Client: The target is an IS200/IS605 family transposase from bacteria, with the sequence: MDENTHDWRTGRHVVYELHAHIVFVTKYRRKVMTPRVAKLLEETFGEVCERFECELEEFETDKDHAHLLVAYPPKTQLSTLVMSLKTNSSKRVREQDWPEVRQALRGDHFWSPSYCIVSCGGAPLEIVREYIRDQQKPNRKYRRKTNE

The starting minibinder is: QIERYEFDGDTIFIFYNPNGRVFIPRIDKGDDDEELFKDAILRILKNNPSFSGLLSAEEFEELEKALFQ

Structure prediction before any mutation:
């Protein structure tokens, strides 16, 4: 019996499994999601998720965006996962040097620097605070504003 | 229910609703596709079946207002 299968599934799915929708949009909403680009994106996202001890549960694309459903344990640093997903996927797609990608991007980045995470199932406030704290990298300052 | 965190060049919005859902749009402010991104995200959240029922009409309006302020 595979020891990794028992520990991985039990630990990830029973006690502390969390789910997040992650949405990436192509830079300038360029319509670059051809079938072969989407296939490579899915493969790459799946591999990155595995390295982070996460699971890519669903993957959808449309012409200008990708939508991932990711199962992750509470210890996952979401900001780090997102950056790895974007960096690795952009690199692999560009390495193919496919004409439709090269022509559409015109030397620009593949992804918009903006993204959206939608947490399902009520992520604990500690996870949200850690995500915010992780945005405070050495060269960044922030101030909190209340709209109320 | 809305917290707004501003960084040099970035804004993060965090929305809390009664169901415990958290919406974390991260916007790179000043980027030249900022408005295109905001429009895309609103359309995706509104029209994609995977997001059906996540936001009430009132919550969606609140998100839209916060994004375009």
């Amino acid at each position: 019996m595979d020891e990794n299968t028992h520990d991985w599934r039990t630990g990830r799915h029973v006690v502390y499994e969390l789910h997040a929708h992650i949405v990436f949009v192509t830079k300038y909403r360029r319509k670059v999601m051809t079938p072969r680009v989407a296939k490579l994106l899915e493969e790459t996202f799946g591999e990155v998720c595995e390295r982070f001890e996460c699971e890519l549960e669903e993957f959808e694309t449309d012409k200008d965006h990708a939508h991932l459903l990711v199962a992750y344990p509470p210890k996952t640093q979401l900001s780090t996962l997102v950056m790895s997903l974007k960096t690795n996927s952009s690199k692999r797609v560009r390495e193919q040097d496919w004409p439709e990608v090269r022509q559409a991007l015109r030397g620009d980045h593949f992804w918009s620097p903006s993204y959206c995470i939608v947490s399902c199932g009520g992520a604990p406030l500690e996870i949200v605070r850690e995500y915010i704290r992780d945005q405070q990298k050495p060269n960044r300052k922030y101030r909190r504003k209340t709209n109320e | 229910q809305i917290e707004r965190y501003e960084f040099d060049g970035d804004t993060i919005f965090i929305f809390y609703n009664p169901n415990g859902r958290v919406f974390i749009p991260r916007i790179d402010k000043g980027d030249d596709d900022e408005e295109l991104f905001k429009d895309a995200i609103l359309r995706i959240l509104k029209n994609n079946p995977s997001f059906s029922g996540l936001l009430s009409a009132e919550e969606f309006e609140e998100l839209e207002k916060a994004l375009f302020q």

Consultant: Every effect here is judged at the interface of a computationally predicted structure, so structures and outcomes alike are computed rather than measured.

Client: What does V22->T/F37->L/I41->T do? The binder's V22 pairs its backbone with target S119 and touches V128. On its first helix, F37 rests on target V25, S114 and Y115, and I41 on V23 and C116.

Consultant: It is predicted to diminish binding sharply, and the binder finds no reliable placement. Smaller or more polar side chains may cover this largely hydrophobic surface poorly, but no single change can be blamed.

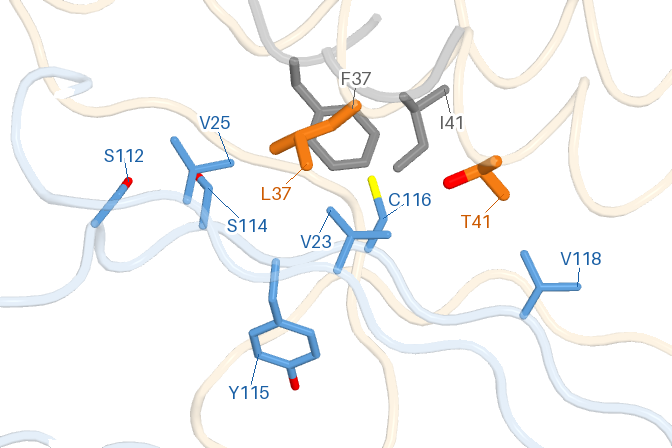
F37->L/I41->T near target V23, V25, Y115 and C116, with old side chains gray, new ones orange and target residues blue. Dashes in these pictures mark polar contacts in a single prediction; the discussion ignores those that don't recur across predictions.

Client: And L54->W? This binder loop leucine only grazes target V118.

Consultant: Predicted affinity is higher, and this becomes the working design. W54 lies against target H21, V118 and C120, so its broad ring probably covers a patch that leucine hardly reaches.

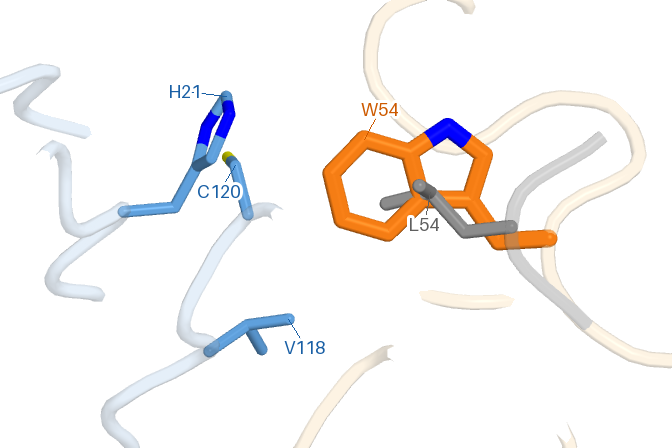
L54->W beside target H21, V118 and C120.

Client: What about L36->G, in the first helix, where the leucine leans on target Y28 and R29?

Consultant: Computed binding goes down a long way. G36 scarcely meets R29. Lost packing and glycine's flexibility in a helix are plausible costs, at least with the binder seated this way.

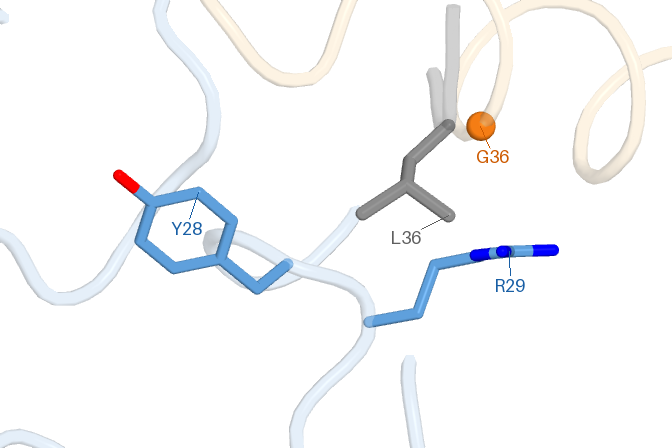
L36->G with target Y28 and R29.

Client: How does D33->E fare? The binder's loop aspartate nestles against target K27 and Y28, forms a salt bridge with K27, and hydrogen-bonds to S112 and the Y28 backbone.

Consultant: The modelled interface deteriorates badly. E33 keeps the packing and both hydrogen bonds but loses the salt bridge. The extra carbon may misplace the charge, though contacts also change elsewhere.

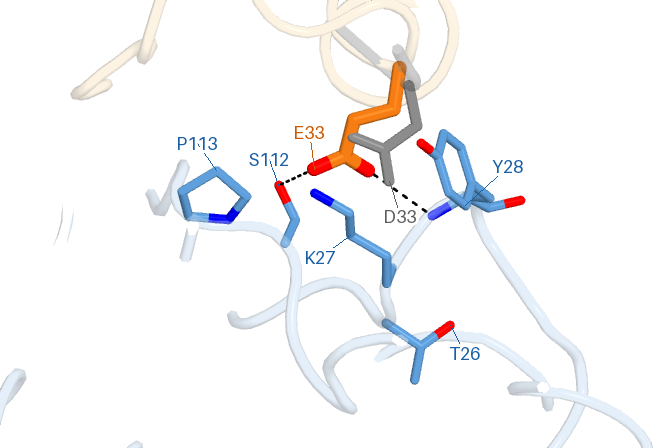
D33->E among target K27, Y28 and S112.

Client: Take Y5->A, on the binder's first strand, where the tyrosine touches target I132.

Consultant: That variant heavily underperforms in silico. A5 makes no lasting contact, the binder shifts, and its F7 slips off target Q135. The ring may help seat the sheet against this target helix.

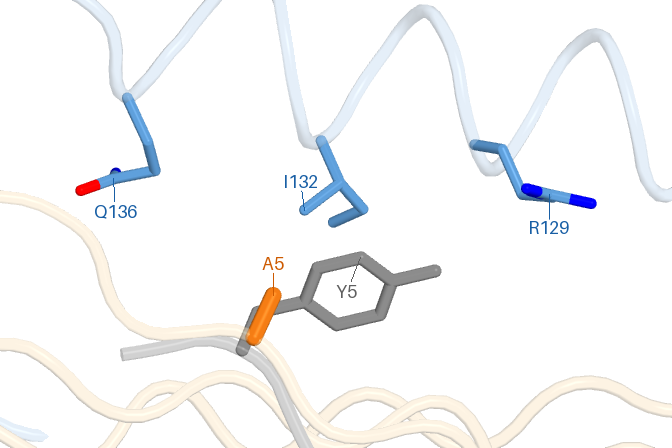
Y5->A near target R129, I132 and Q136.

Client: What happens with D33->H/D39->E/F51->R? Binder D33 has the loop contacts just described, helical D39 brushes target R29, and loop residue F51 sits on H21, V23, H67 and V118.

Consultant: Predicted affinity is far lower, with no dependable binding mode. Removing the acid beside target K27 could hurt, as could putting a charge on the patch F51 covers; the effects cannot be separated.

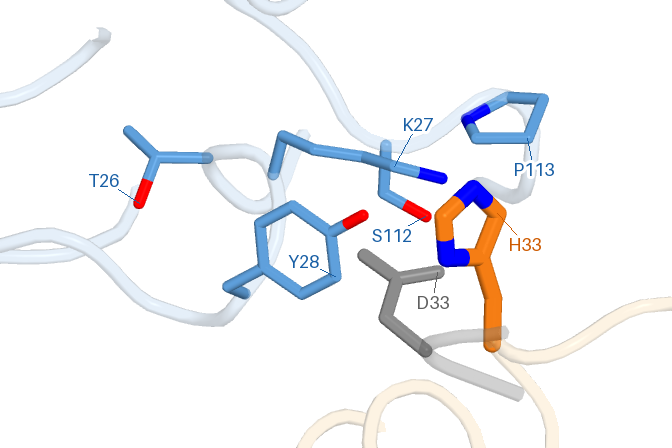
D33->H near target K27, Y28 and S112, with the variant overlaid on the earlier design's pose.

Client: And A40->W, where the binder's first helix meets target V25 and R29?

Consultant: It is predicted to diminish binding severely, and no convincing complex emerges. Alanine probably fits a tight space that cannot take a tryptophan.

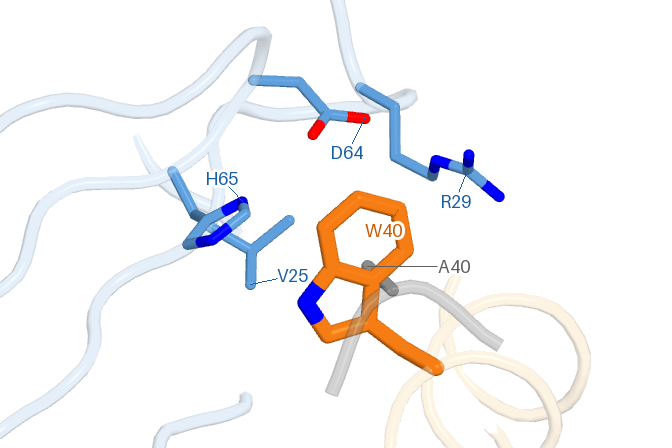
A40->W with target V25, R29, D64 and H65.

Client: What of E3->Y? In the working design, this first-strand glutamate forms a salt bridge with target R129.

Consultant: Computed binding goes down steeply. Y3 finds no stable partner on the target. Tyrosine cannot replace the charge pairing, which likely matters in this pose.

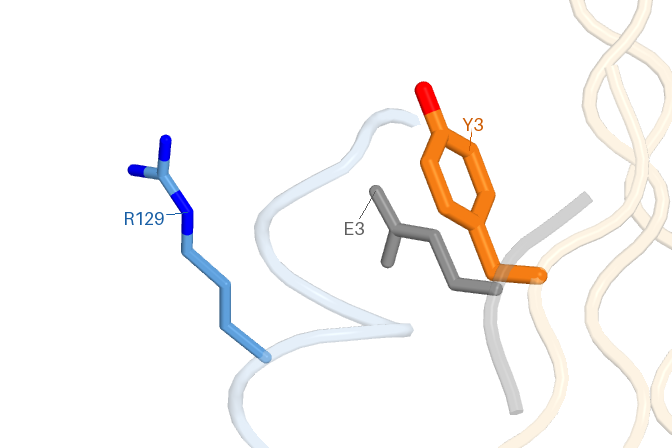
E3->Y beside target R129.

Client: How about R26->I, on the binder's third strand? The arginine lies on target Y115, pairs backbones with it, and hydrogen-bonds to the P113 backbone.

Consultant: The modelled interface improves, making this the working design. The binder shifts, and I26 only skims target S114, so the contacts do not explain the gain. Removing a positive charge near target R140 might contribute.

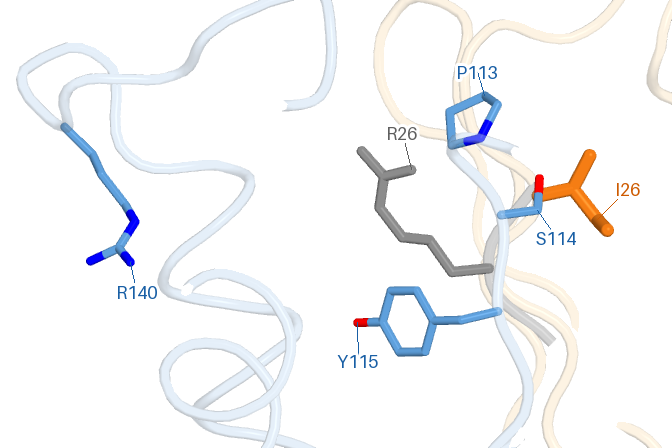
R26->I with target P113, S114, Y115 and R140.

Client: Suppose we take Y16->R/V22->T/L36->G. Binder Y16, on the second strand, grazes target L125, V22 now touches V118, and L36 leans on Y28 and R29.

Consultant: The combination outperforms the working design in silico and replaces it. The binder moves again: T22 pairs backbones with target S119 and touches P124, G36 hydrogen-bonds through its backbone to R29, and R16 still hardly reaches L125. None earns individual credit. Two of these changes appeared in earlier setbacks, so their effect seems to depend on the surrounding sequence and pose.

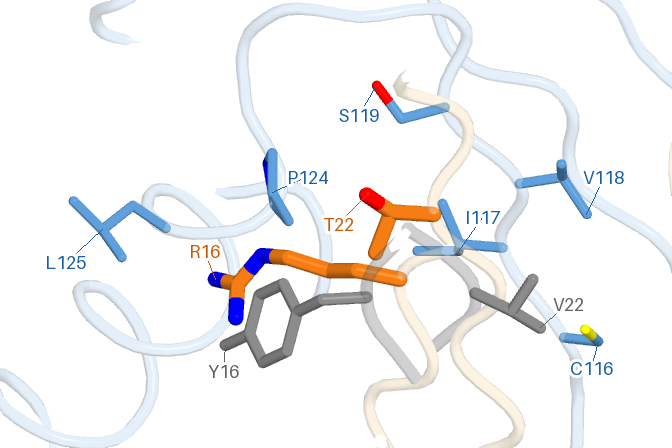
V22->T and Y16->R near target V118, S119, P124 and L125.

Client: What does L45->F do? This first-helix leucine has only a glancing contact with target V118.

Consultant: Predicted affinity is about the same, so leucine stays. F45 reaches target C116 and V118, but extra contact need not bring a gain.

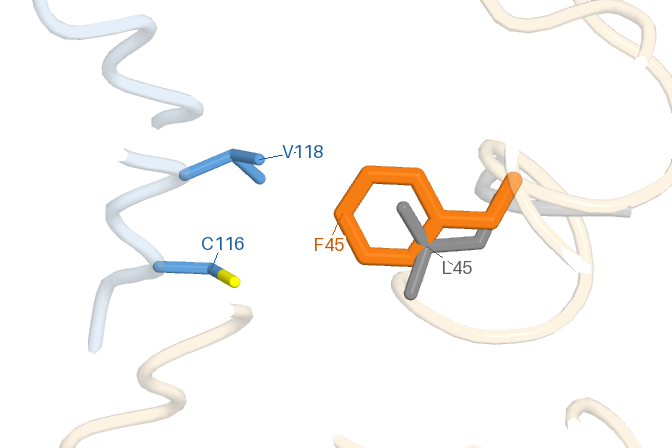
L45->F beside target C116 and V118.

Client: And E3->Y on the present working design, where binder E3 has no regular target partner?

Consultant: Computed binding holds level, and the change is not kept. Y3 touches target T146. Unlike before, there is no salt bridge to lose, which probably explains the different outcome.

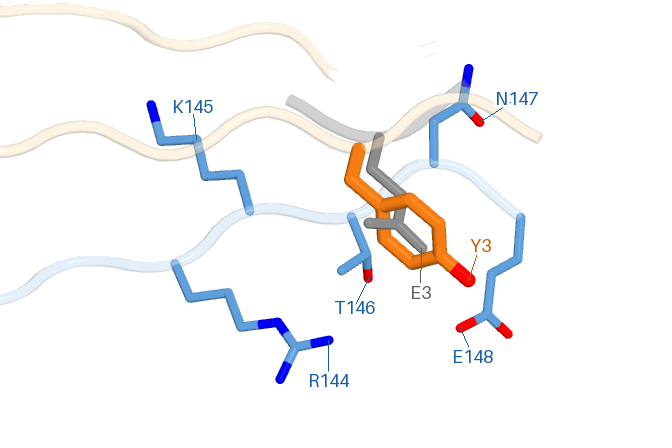
E3->Y near target K145, T146 and N147.

Client: What about W54->L, taking the binder's loop tryptophan off target H21, V118 and C120?

Consultant: The modelled interface deteriorates greatly. L54 reaches only V118, and the binder's third strand slips by one residue, with F23 replacing T22 opposite target S119. The large ring seems to help hold that alignment.

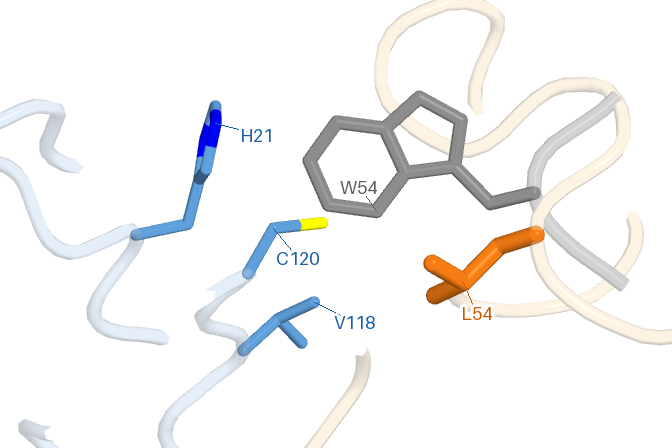
W54->L with target H21, V118 and C120.

Client: How does E3->Q compare? The binder's glutamate still has no lasting target contact.

Consultant: No real change in binding is predicted, and E3 stays. Q3 makes no lasting contact either, so charge here appears dispensable in this pose.

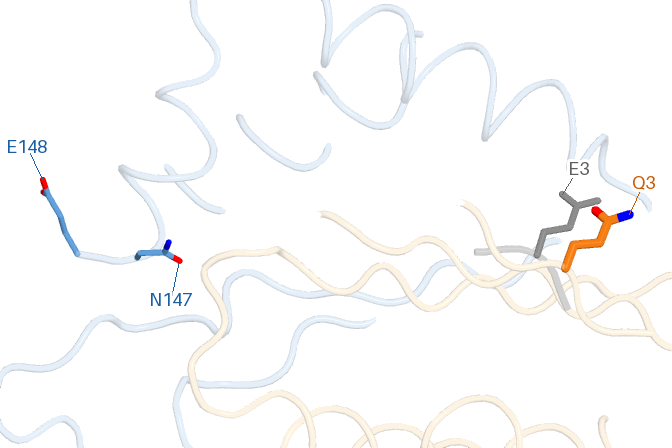
E3->Q near target N147 and E148.

Client: Consider F23->M/I24->L/F51->L. On the binder's third strand, F23 touches target V118, while I24 pairs backbones with I117 and rests on it and P124. F51 covers H21, V23 and H67.

Consultant: Predicted affinity is much lower. M23 keeps V118, L24 keeps the backbone pairing but trades packing on I117 for I127, and L51 loses V23. All remain hydrophobic, so shape probably matters, though no one change is isolated.

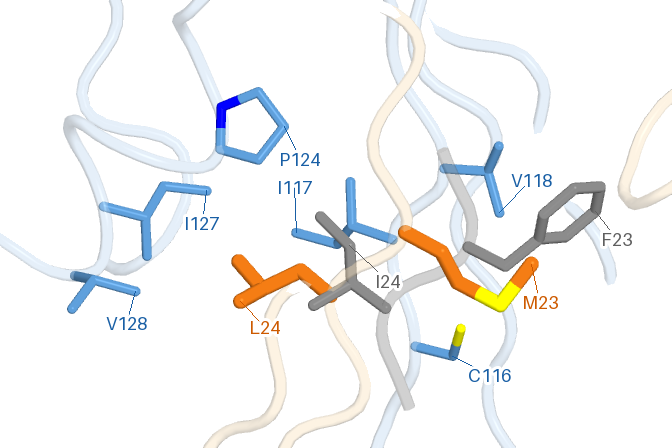
I24->L and F23->M among target I117, V118, P124 and I127.

Client: And R43->Y? This first-helix arginine now forms a salt bridge with target D64.

Consultant: It underperforms in silico. Y43 has no consistent target contact, and losing the charge pair is the likely cost.

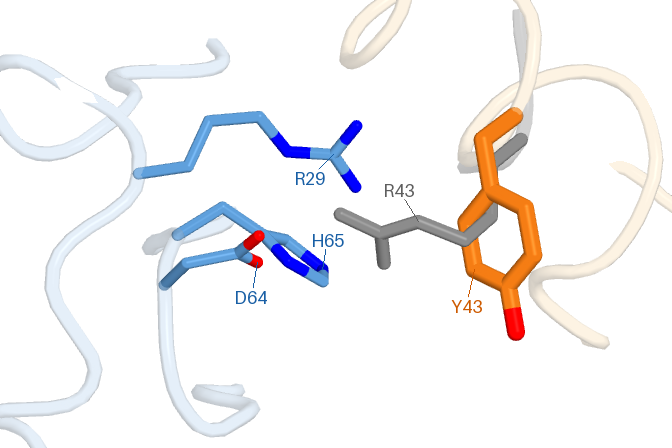
R43->Y with target R29, D64 and H65.

Client: What about F7->Q, on the first strand, where the ring meets target Y131 and Q135?

Consultant: The modelled interface is about as good as before, and F7 stays. Q7 touches only Q135, suggesting the Y131 contact adds little.

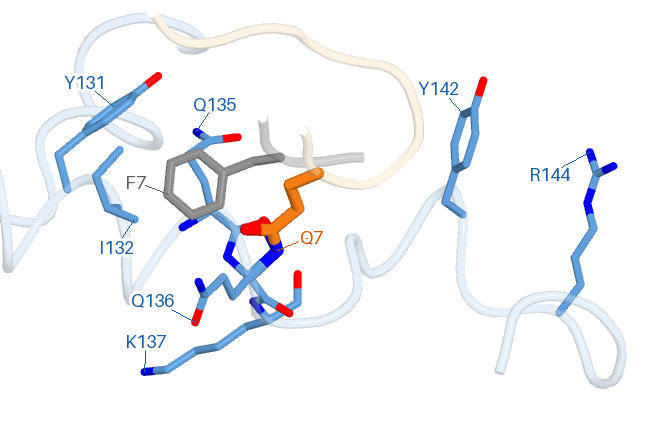
F7->Q near target Y131 and Q135.

Client: How does E6->M do? This first-strand glutamate just brushes target Y142.

Consultant: Computed binding barely moves, so it is not adopted. M6 forms no persistent contact, as fits a position on the fringe of the interface.

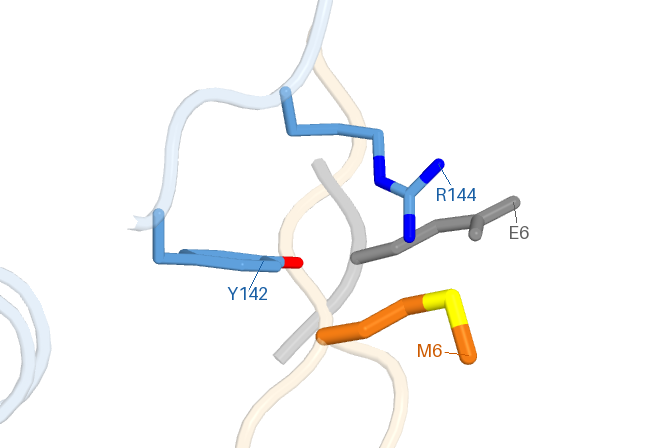
E6->M near target Y142 and R144.

Client: And R4->Q, on the same strand, where the arginine has no settled target contact?

Consultant: Predicted affinity is essentially unchanged, and R4 remains. Q4 only skirts target R143, R144 and K145, apparently too lightly to matter.

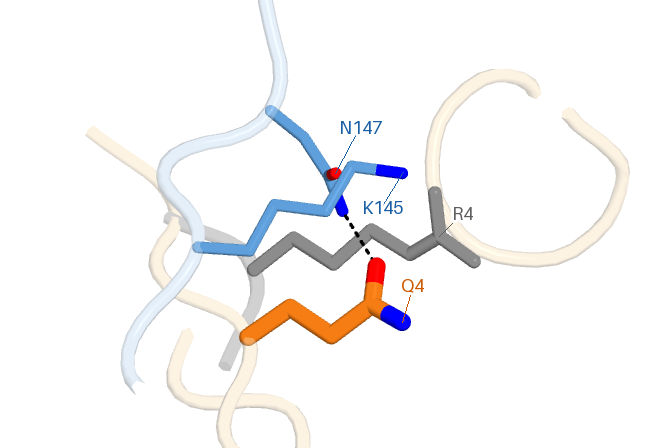
R4->Q near target K145 and N147.

Client: Which design comes out best overall?

Consultant: The one carrying Y16->R/V22->T/R26->I/L36->G/L54->W. Its predicted binding is far better than the starting design's, and its interface is modelled with confidence. Its sequence is: QIERYEFDGDTIFIFRNPNGRTFIPIIDKGDDDEEGFKDAILRILKNNPSFSGWLSAEEFEELEKALFQ

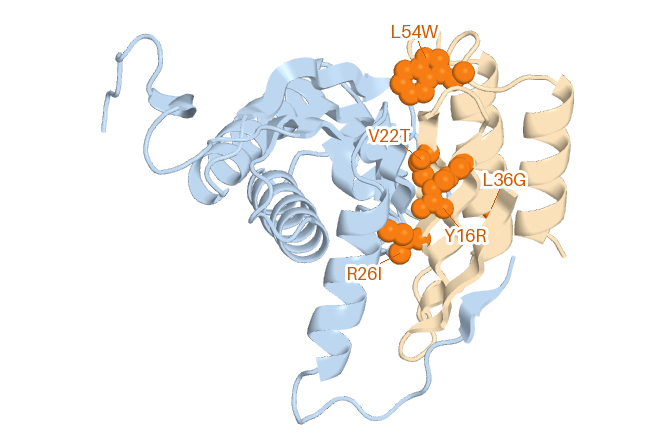
The whole final complex, with the target pale blue, the binder pale orange and side chains that differ from the start as orange spheres.

Client: So what does this target want from a binder?

Consultant: The predictions favor a strand laid along the target's own, with binder T22, I24 and I26 pairing backbones with target S119, I117 and Y115. By the final design, I26 has regained that pairing and rests on Y115.

Beside the strand, they favor well-fitted hydrophobic side chains. The clearest case is tryptophan at binder position 54, over target H21, V118 and C120. Binder F23, F37, I41 and F51 cover target V23, V25, C116 and V118, though they were only changed in groups. Position 40 appears to need something small.

Around the edge, the models favor matched charges: binder D32 with target K27, D33 with R29, and R43 with D64. Binder positions 3, 4, 6, 7 and 45 tolerate the changes tried in the final pose.

The predictions argue against bulk at binder position 40, shrinking W54, replacing R43 with tyrosine, or reshaping several core hydrophobic residues together. In an earlier pose they also disfavor lengthening D33 or trimming Y5. Judge each change in its setting, since E3->Y and L36->G show that a verdict in one pose may not hold in another.